Client: A glutamate stands out at this site, a charged side chain on a helix close to a pair of isoleucines. The target is a SiaC family regulatory phosphoprotein domain-containing protein from Bacteroidales, and the binder is a nanobody.

Target: MGFLVEETKITPFVSIEEGKITMKGRSIPEDSFEFYDPVLRACQDYVLNPPPNTEIIIHLDYVNSGSKKFLTNILTVFEGSYLQGNNYSIKWYYDVDDESIHDLGNDLKGIIKIPIQVILCDD

Starting nanobody: EVQLVESGGGVVQPGGSLRLSCVASRINFELAELAWYRQTPGNQRDWLATIDMFLDTEYADSVKGRFTVSRDNAKNTVYLQMNSLRPEDTALYYCRDQVLQYWGQGTLVTVSS

Computed backbone of the complex, before any changes:
């Protein structure tokens, strides 16, 4: 069972598969709740019976303030599951010269217990 | 296991004030979005107020101006300050982690003469 949202100019690609969760693209929706509510519900469903290991891959090129709130809520869902003994890892990619995304990744690394790798994407 | 423990309920006269507390354990409280609800017998739990990690708050119209939600991350505690209490505020008050969907056991508030 999977969850899939296709990328648009203002919303990211989102894929939730057993063992692998991917978010990629730009996140500047006009209504962040409308876009993210189904994503959050899918994450809440995922953690009801998670596989033993899940890799979370995040490569966003912009995140507006509304999206930042929902991103933290999504990570909270997996953090809760992590604290219950399920294994998660996060790969947080940032593009060359994107200090905003780089800084967000480092801020989250300081708050969240799930291991985060902040990775330069130099292509 | 996640635990949310409410306290501070009691009996108070109309027009009075109470401050409810909810202590959370085994969650990353710094990230948490926390809410207060209340329930009267035979009815659904009614949402009252929410506070998120950015300290943004939201209130139901029925309590706006009378109730204030706040948090102390150092104490893993969320508060509900209730002023100008009315008999219709009599209920069992619950704390909830909105994202992880955990409930406390509730604390009883009775507003009567």
């Amino acid at each position: 069972m999977g969850f899939l949202v296709e990328e648009t100019k203002i919303t990211p690609f989102v894929s939730i598969e057993e063992g692998k969760i991917t978010m990629k693209g730009r996140s500047i929706p006009e209504d962040s709740f409308e876009f993210y509510d189904p994503v959050l519900r899918a994450c809440q469903d995922y953690v009801l019976n998670p596989p033993p290991n899940t890799e979370i891959i995040i490569h966003l090129d912009y995140v507006n303030s509304g999206s930042k709130k929902f991103l933290t809520n999504i990570l909270t869902v997996f953090e809760g599951s992590y604290l219950q003994g399920n294994n998660y890892s996060i790969k947080w990619y940032y593009d060359v010269d994107d200090e905003s995304i780089h800084d967000l990744g480092n801020d989250l690394k300081g708050i969240i217990k799930i291991p985060i790798q902040v990775i330069l994407c130099d292509d | 296991e996640v635990q949310l423990v409410e306290s501070g309920g009691g009996v108070v006269q109309p027009g009075g004030s109470l401050r409810l507390s909810c202590v959370a354990s085994r969650i990353n409280f710094e990230l948490a979005e926390l809410a207060w609800y209340r329930q009267t017998p035979g009815n659904q739990r009614d949402w009252l107020a929410t506070i998120d990690m950015f300290l943004d708050t939201e209130y139901a119209d029925s309590v706006k101006g009378r109730f204030t939600v706040s948090r102390d991350n150092a104490k893993n505690t969320v508060y509900l300050q209730m002023n100008s209490l009315r008999p219709e505020d009599t209920a069992l008050y619950y704390c909830r982690d909105q994202v992880l969907q955990y409930w406390g056991q509730g604390t009883l508030v009775t507003v009567s003469s």

How do they meet?

Consultant: Nothing here has been made or measured, so every structure and outcome is a prediction. Numbering runs sequentially along each chain. The glutamate is the target's Glu79, touched by Asn28 and Leu31 of the binder's CDR1. CDR2 lies against the target's Lys69 and Thr72, and CDR3 against its Asn73, Thr76 and Gly80.

Client: What does L100Y do in CDR3?

Consultant: It is predicted to be harmful. Leu100 rests on the target's Thr76 and Gly80. Tyrosine keeps Thr76 and hydrogen-bonds to its backbone, but leaves Gly80. The binder also loses Asp52's salt bridge to target Lys69 and Val99's backbone bond to target Gln44, suggesting that the ring shifts the fit.

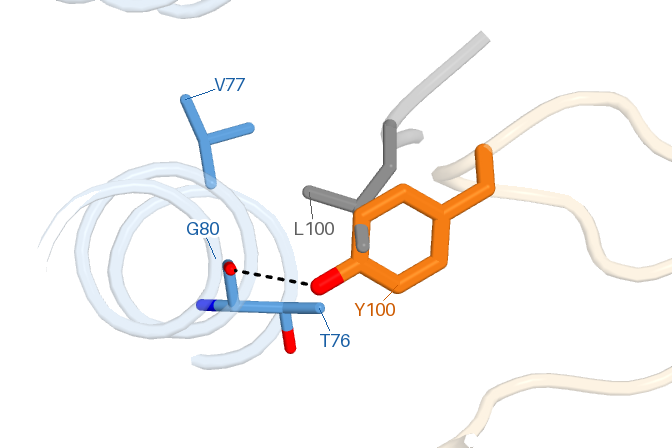
L100Y beside target Thr76 and Gly80, with the old side chain gray, the new one orange and target residues blue. These views use one predicted model apiece and draw its polar contacts as dashes; the text counts only contacts that most of the models share.

Client: And R26V+L100T?

Consultant: This mutant is less likely to bind, by the model. Arg26, in CDR1, only grazes the target's Leu83, and neither new residue makes a lasting contact. Threonine may be too short to replace leucine, though either edit could be responsible.

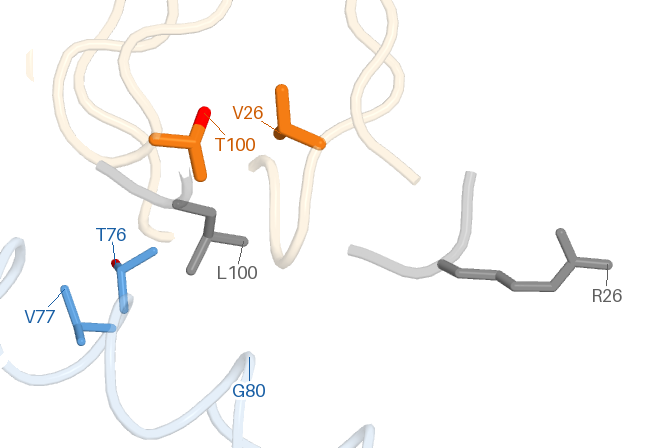
R26V+L100T, with target Thr76, Val77 and Gly80.

Client: What about L31W in CDR1?

Consultant: It is expected to reduce affinity. Leucine fits against the target's Glu79, Ile111 and Ile112, while tryptophan touches only Ile111. Binder Asn28 also loses its bond to the Ile111 backbone. The broad ring probably cannot settle where leucine does.

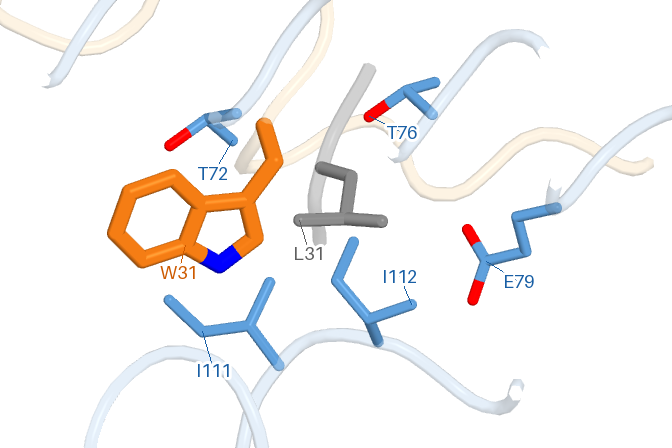
L31W near target Glu79, Ile111 and Ile112.

Client: How does V99I+Q101G fare in CDR3?

Consultant: It is predicted to be harmless, with no gain either. Like valine, isoleucine touches the target's Asn73 and Thr76 and bonds through its backbone to Gln44. Glycine gives up only Gln101's faint contact with that same Gln44. The starting sequence remains the working design.

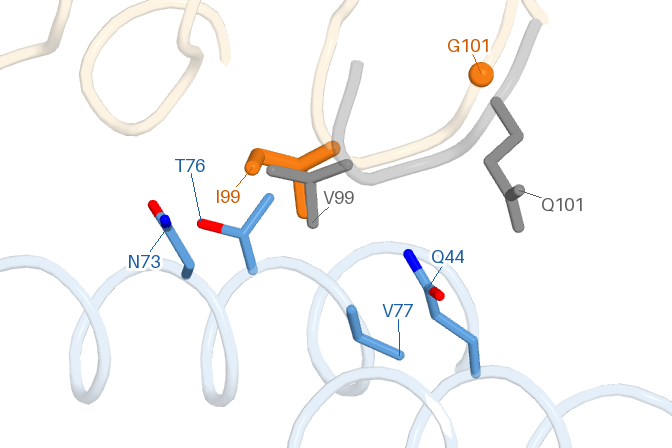
V99I+Q101G, with target Gln44, Asn73 and Thr76.

Client: And V99S+Y102H, in the same loop?

Consultant: The pair is computed to be favorable and becomes the working design. Serine keeps valine's contacts and adds a hydrogen bond to the backbone of target Asn73, while binder Leu31 gains a backbone bond to target Thr76. Histidine drops Tyr102's bond to target Gln84. The smaller residue at 99 may allow a closer fit, but the two effects cannot be separated.

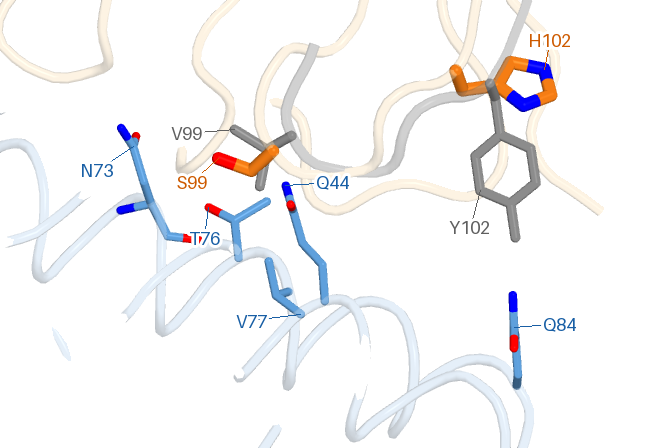
V99S+Y102H, with target Gln44, Asn73, Thr76 and Gln84.

Client: What happens with L31E?

Consultant: Affinity is expected to fall sharply, and the model finds no dependable binding arrangement. Leu31 now nestles among the target's Leu75, Thr76, Glu79 and Ile112. Glutamate would put a charge into a largely greasy patch, beside another acid.

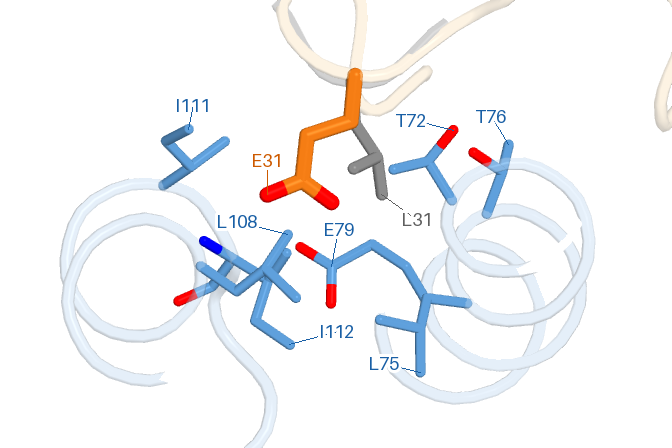
L31E laid onto the earlier pose, among target Leu75, Thr76, Glu79 and Ile112.

Client: And N28I, nearby?

Consultant: It is predicted to be very harmful, leaving the binder's placement uncertain. Asn28 hydrogen-bonds to both the target's Glu79 and the backbone of its Ile111. An isoleucine side chain can make neither bond, which likely explains the loss.

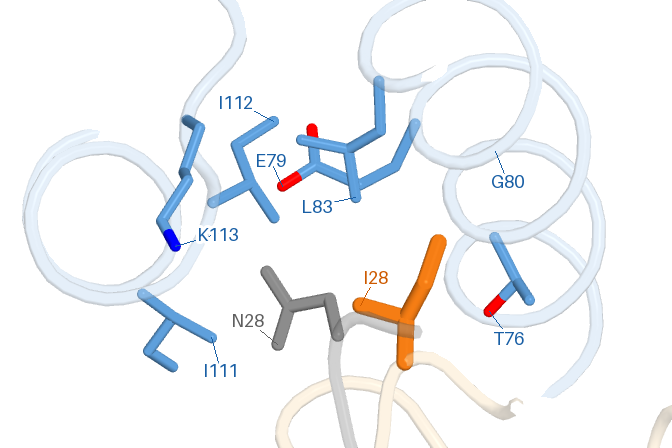
N28I near target Glu79 and Ile111.

Client: What of E33F+F54N, across CDR1 and CDR2?

Consultant: This mutant is far less likely to bind, by the model, and no convincing complex emerges. Glu33 hydrogen-bonds to the target's Asn73, and Phe54 lies across its Lys68, Lys69 and Thr72. One edit removes a polar partner and the other a broad packing surface, so either could be costly.

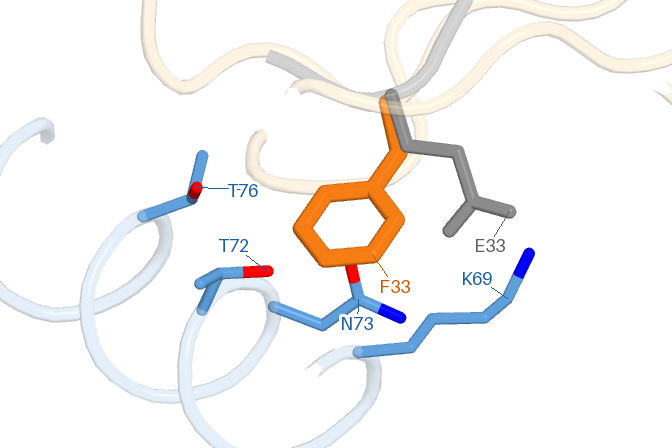
E33F laid onto the earlier pose, near target Lys69, Thr72 and Asn73.

Client: How about I27F+S99A?

Consultant: Together they are computed to be unfavorable. Ile27 of CDR1 scarcely reaches the target's Leu83, whereas phenylalanine spreads over Thr76, Glu79, Gly80 and Leu83. Alanine gives up serine's bond to target Asn73. Meanwhile binder Leu31 loses target Thr76, and binder Glu30 loses target Ile111. The ring may gain its contacts by displacing its neighbors.

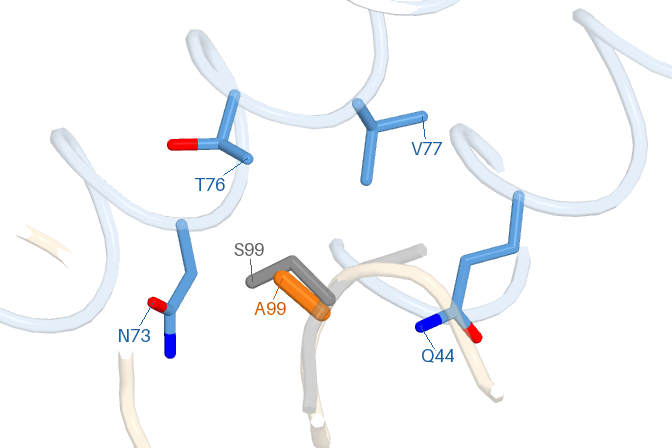
S99A from I27F+S99A, with target Gln44, Asn73 and Thr76.

Client: And L31Y?

Consultant: It is expected to reduce affinity greatly, with no reliable docking. Tyrosine's rigid ring and hydroxyl seem ill suited to leucine's place by the target's Leu75 and Ile112. Size cannot be the whole reason, since tryptophan keeps a pose in the starting design.

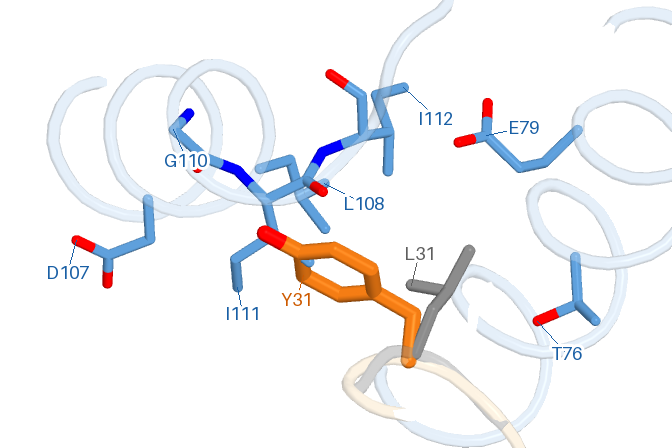
L31Y laid onto the earlier pose, near target Glu79, Ile111 and Ile112.

Client: What does R26I do?

Consultant: The model makes binding much less likely and cannot place the nanobody with confidence. Arg26 merely brushes the target's Leu83, so the contacts do not explain this result.

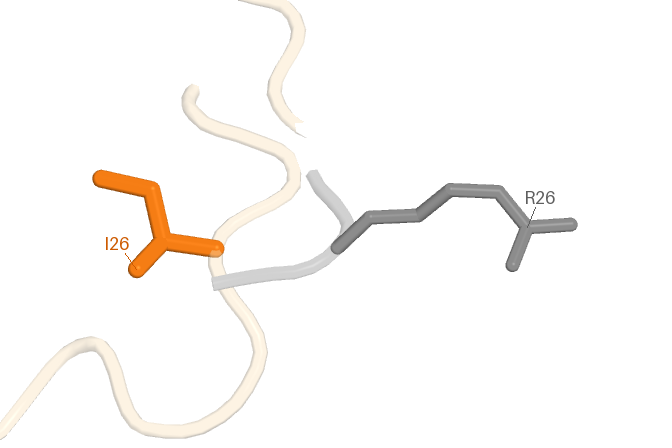
R26I laid onto the earlier pose, with no target residue close enough to draw.

Client: And I27V+E30I, both in CDR1?

Consultant: They are predicted to be strongly harmful, and the binding mode becomes unclear. Ile27 has little contact to lose, while Glu30 leans on the target's Ile111. A change in loop shape is possible, but neither edit can be singled out.

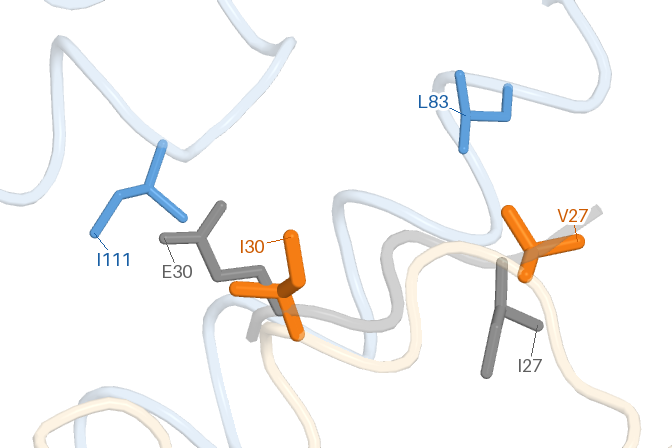
I27V+E30I, with target Leu83 and Ile111.

Client: What about S99Q?

Consultant: It is computed to be highly unfavorable, with no trustworthy pose. Serine sits close against the target's Asn73 and Thr76. Glutamine can also form hydrogen bonds, but probably reaches too far for this space.

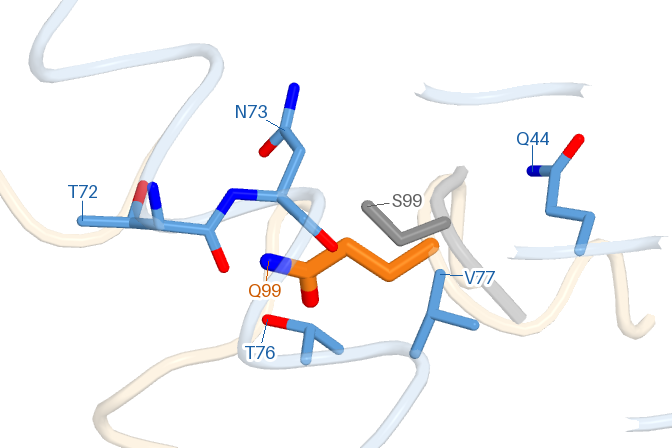
S99Q laid onto the earlier pose, near target Gln44, Asn73 and Thr76.

Client: And S99A alone?

Consultant: It is expected to enhance affinity and joins the working design. Alanine still touches the target's Asn73 and Thr76 and keeps the backbone bond to Gln44. Serine's bond to Asn73 goes, as does binder Leu31's to Thr76, so the contacts alone do not explain the gain. A methyl may fill the space without the cost of stripping water from a hydroxyl. This also points to I27F as the liability in the earlier pair.

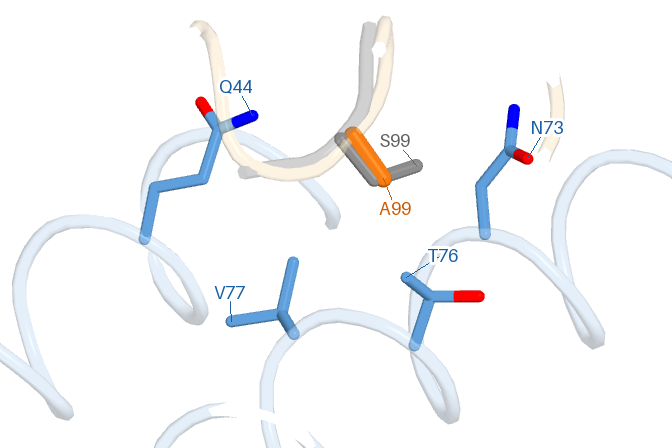
S99A, with target Gln44, Asn73 and Thr76.

Client: How does L31Y+L100D fare?

Consultant: It is predicted to be severely harmful, and the model settles on no clear complex. Both leucines lie on the target's Thr76, and both give way to more polar residues. L31Y alone already has a similar effect, so aspartate's share is unknown.

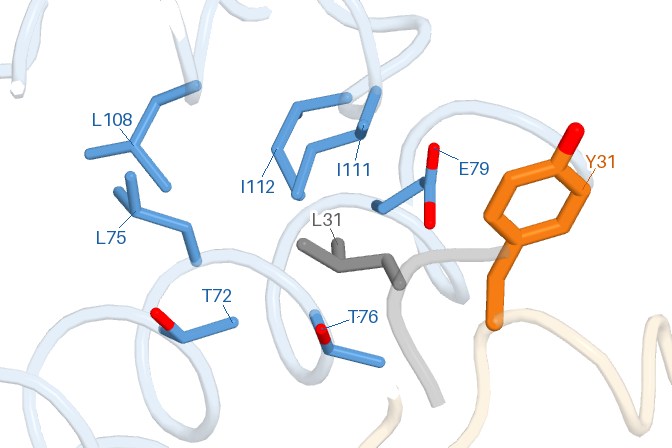
L31Y from L31Y+L100D, near target Leu75, Thr76, Glu79 and Ile112.

Client: And N28H+L31S?

Consultant: A large drop in affinity is expected. Both new residues hydrogen-bond to the target's Glu79, and histidine also touches its Leu83 and Lys113. However, Asn28's bond to the target's Ile111 backbone disappears, along with all of Leu31's packing. The new polar contact apparently cannot replace that fit.

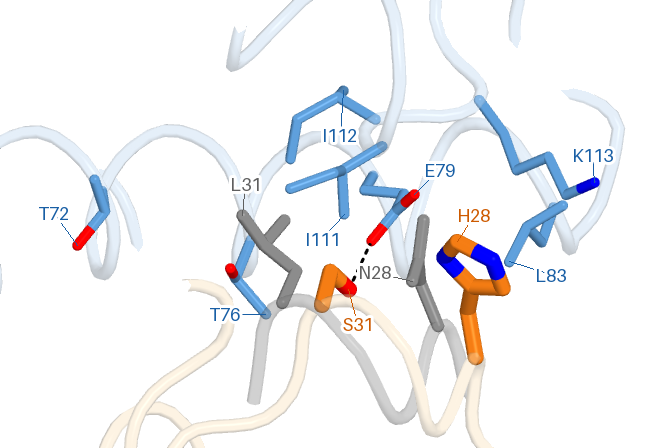
N28H+L31S, with target Glu79, Leu83, Ile111 and Lys113.

Client: What does A99G do?

Consultant: It makes binding less likely, by the model. Glycine retains the backbone bond to the target's Gln44 but loses the packing on Asn73 and Thr76, and may loosen the loop. Target Lys69 also trades binder Asp52 and Asp56 for Glu33 and Glu58.

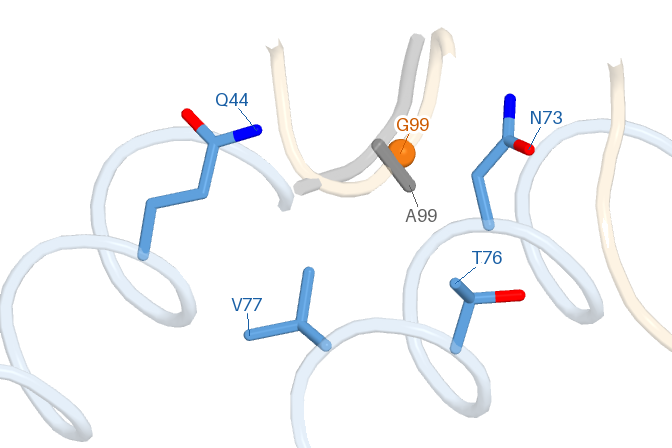
A99G, with target Gln44, Asn73 and Thr76.

Client: And A99H?

Consultant: It is computed to be very unfavorable, with no credible placement. Like glutamine, histidine probably extends too far toward the target's Asn73 and Thr76.

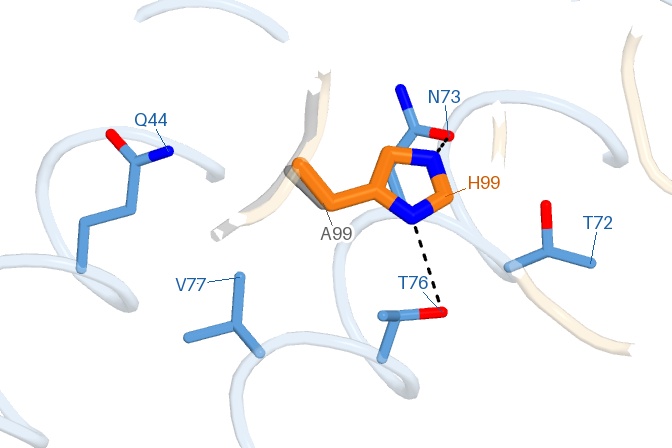
A99H laid onto the earlier pose, near target Gln44, Asn73 and Thr76.

Client: Which design comes out best overall?

Consultant: The one carrying V99A+Y102H relative to the start. It is predicted to be far more likely to bind, and its interface is modelled with confidence.

Final nanobody: EVQLVESGGGVVQPGGSLRLSCVASRINFELAELAWYRQTPGNQRDWLATIDMFLDTEYADSVKGRFTVSRDNAKNTVYLQMNSLRPEDTALYYCRDQALQHWGQGTLVTVSS

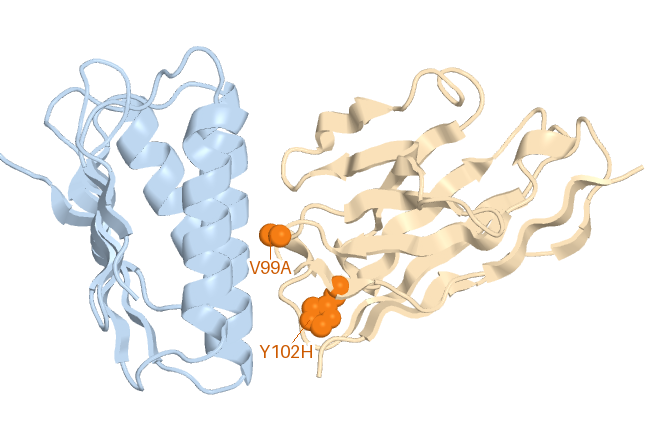
The final complex, with the target pale blue, the binder pale orange and the side chains that differ from the start as orange spheres.

Client: So what does this target want from a binder?

Consultant: The predictions favor leucine at binder position 31, against the target's Leu75, Thr76, Glu79 and Ile112, and asparagine at 28, linking its Glu79 and Ile111. Position 99 does best with alanine, touching the target's Asn73 and Thr76 while its backbone bonds to Gln44. Serine, valine and isoleucine are tolerated there, and leucine is preferred at 100.

Around this core, binder Asp52 and Asp56 pair with target Lys69, Glu33 bonds to target Asn73, and Met53 and Phe54 cover target Thr72, though none of these is varied alone. His102 makes no steady contact, and its own contribution is unknown.

The predictions argue against aromatic or polar residues at 31, isoleucine at 26 or 28, phenylalanine at 27, and glycine, glutamine or histidine at 99. They favor a compact fit over extra contacts that disturb it.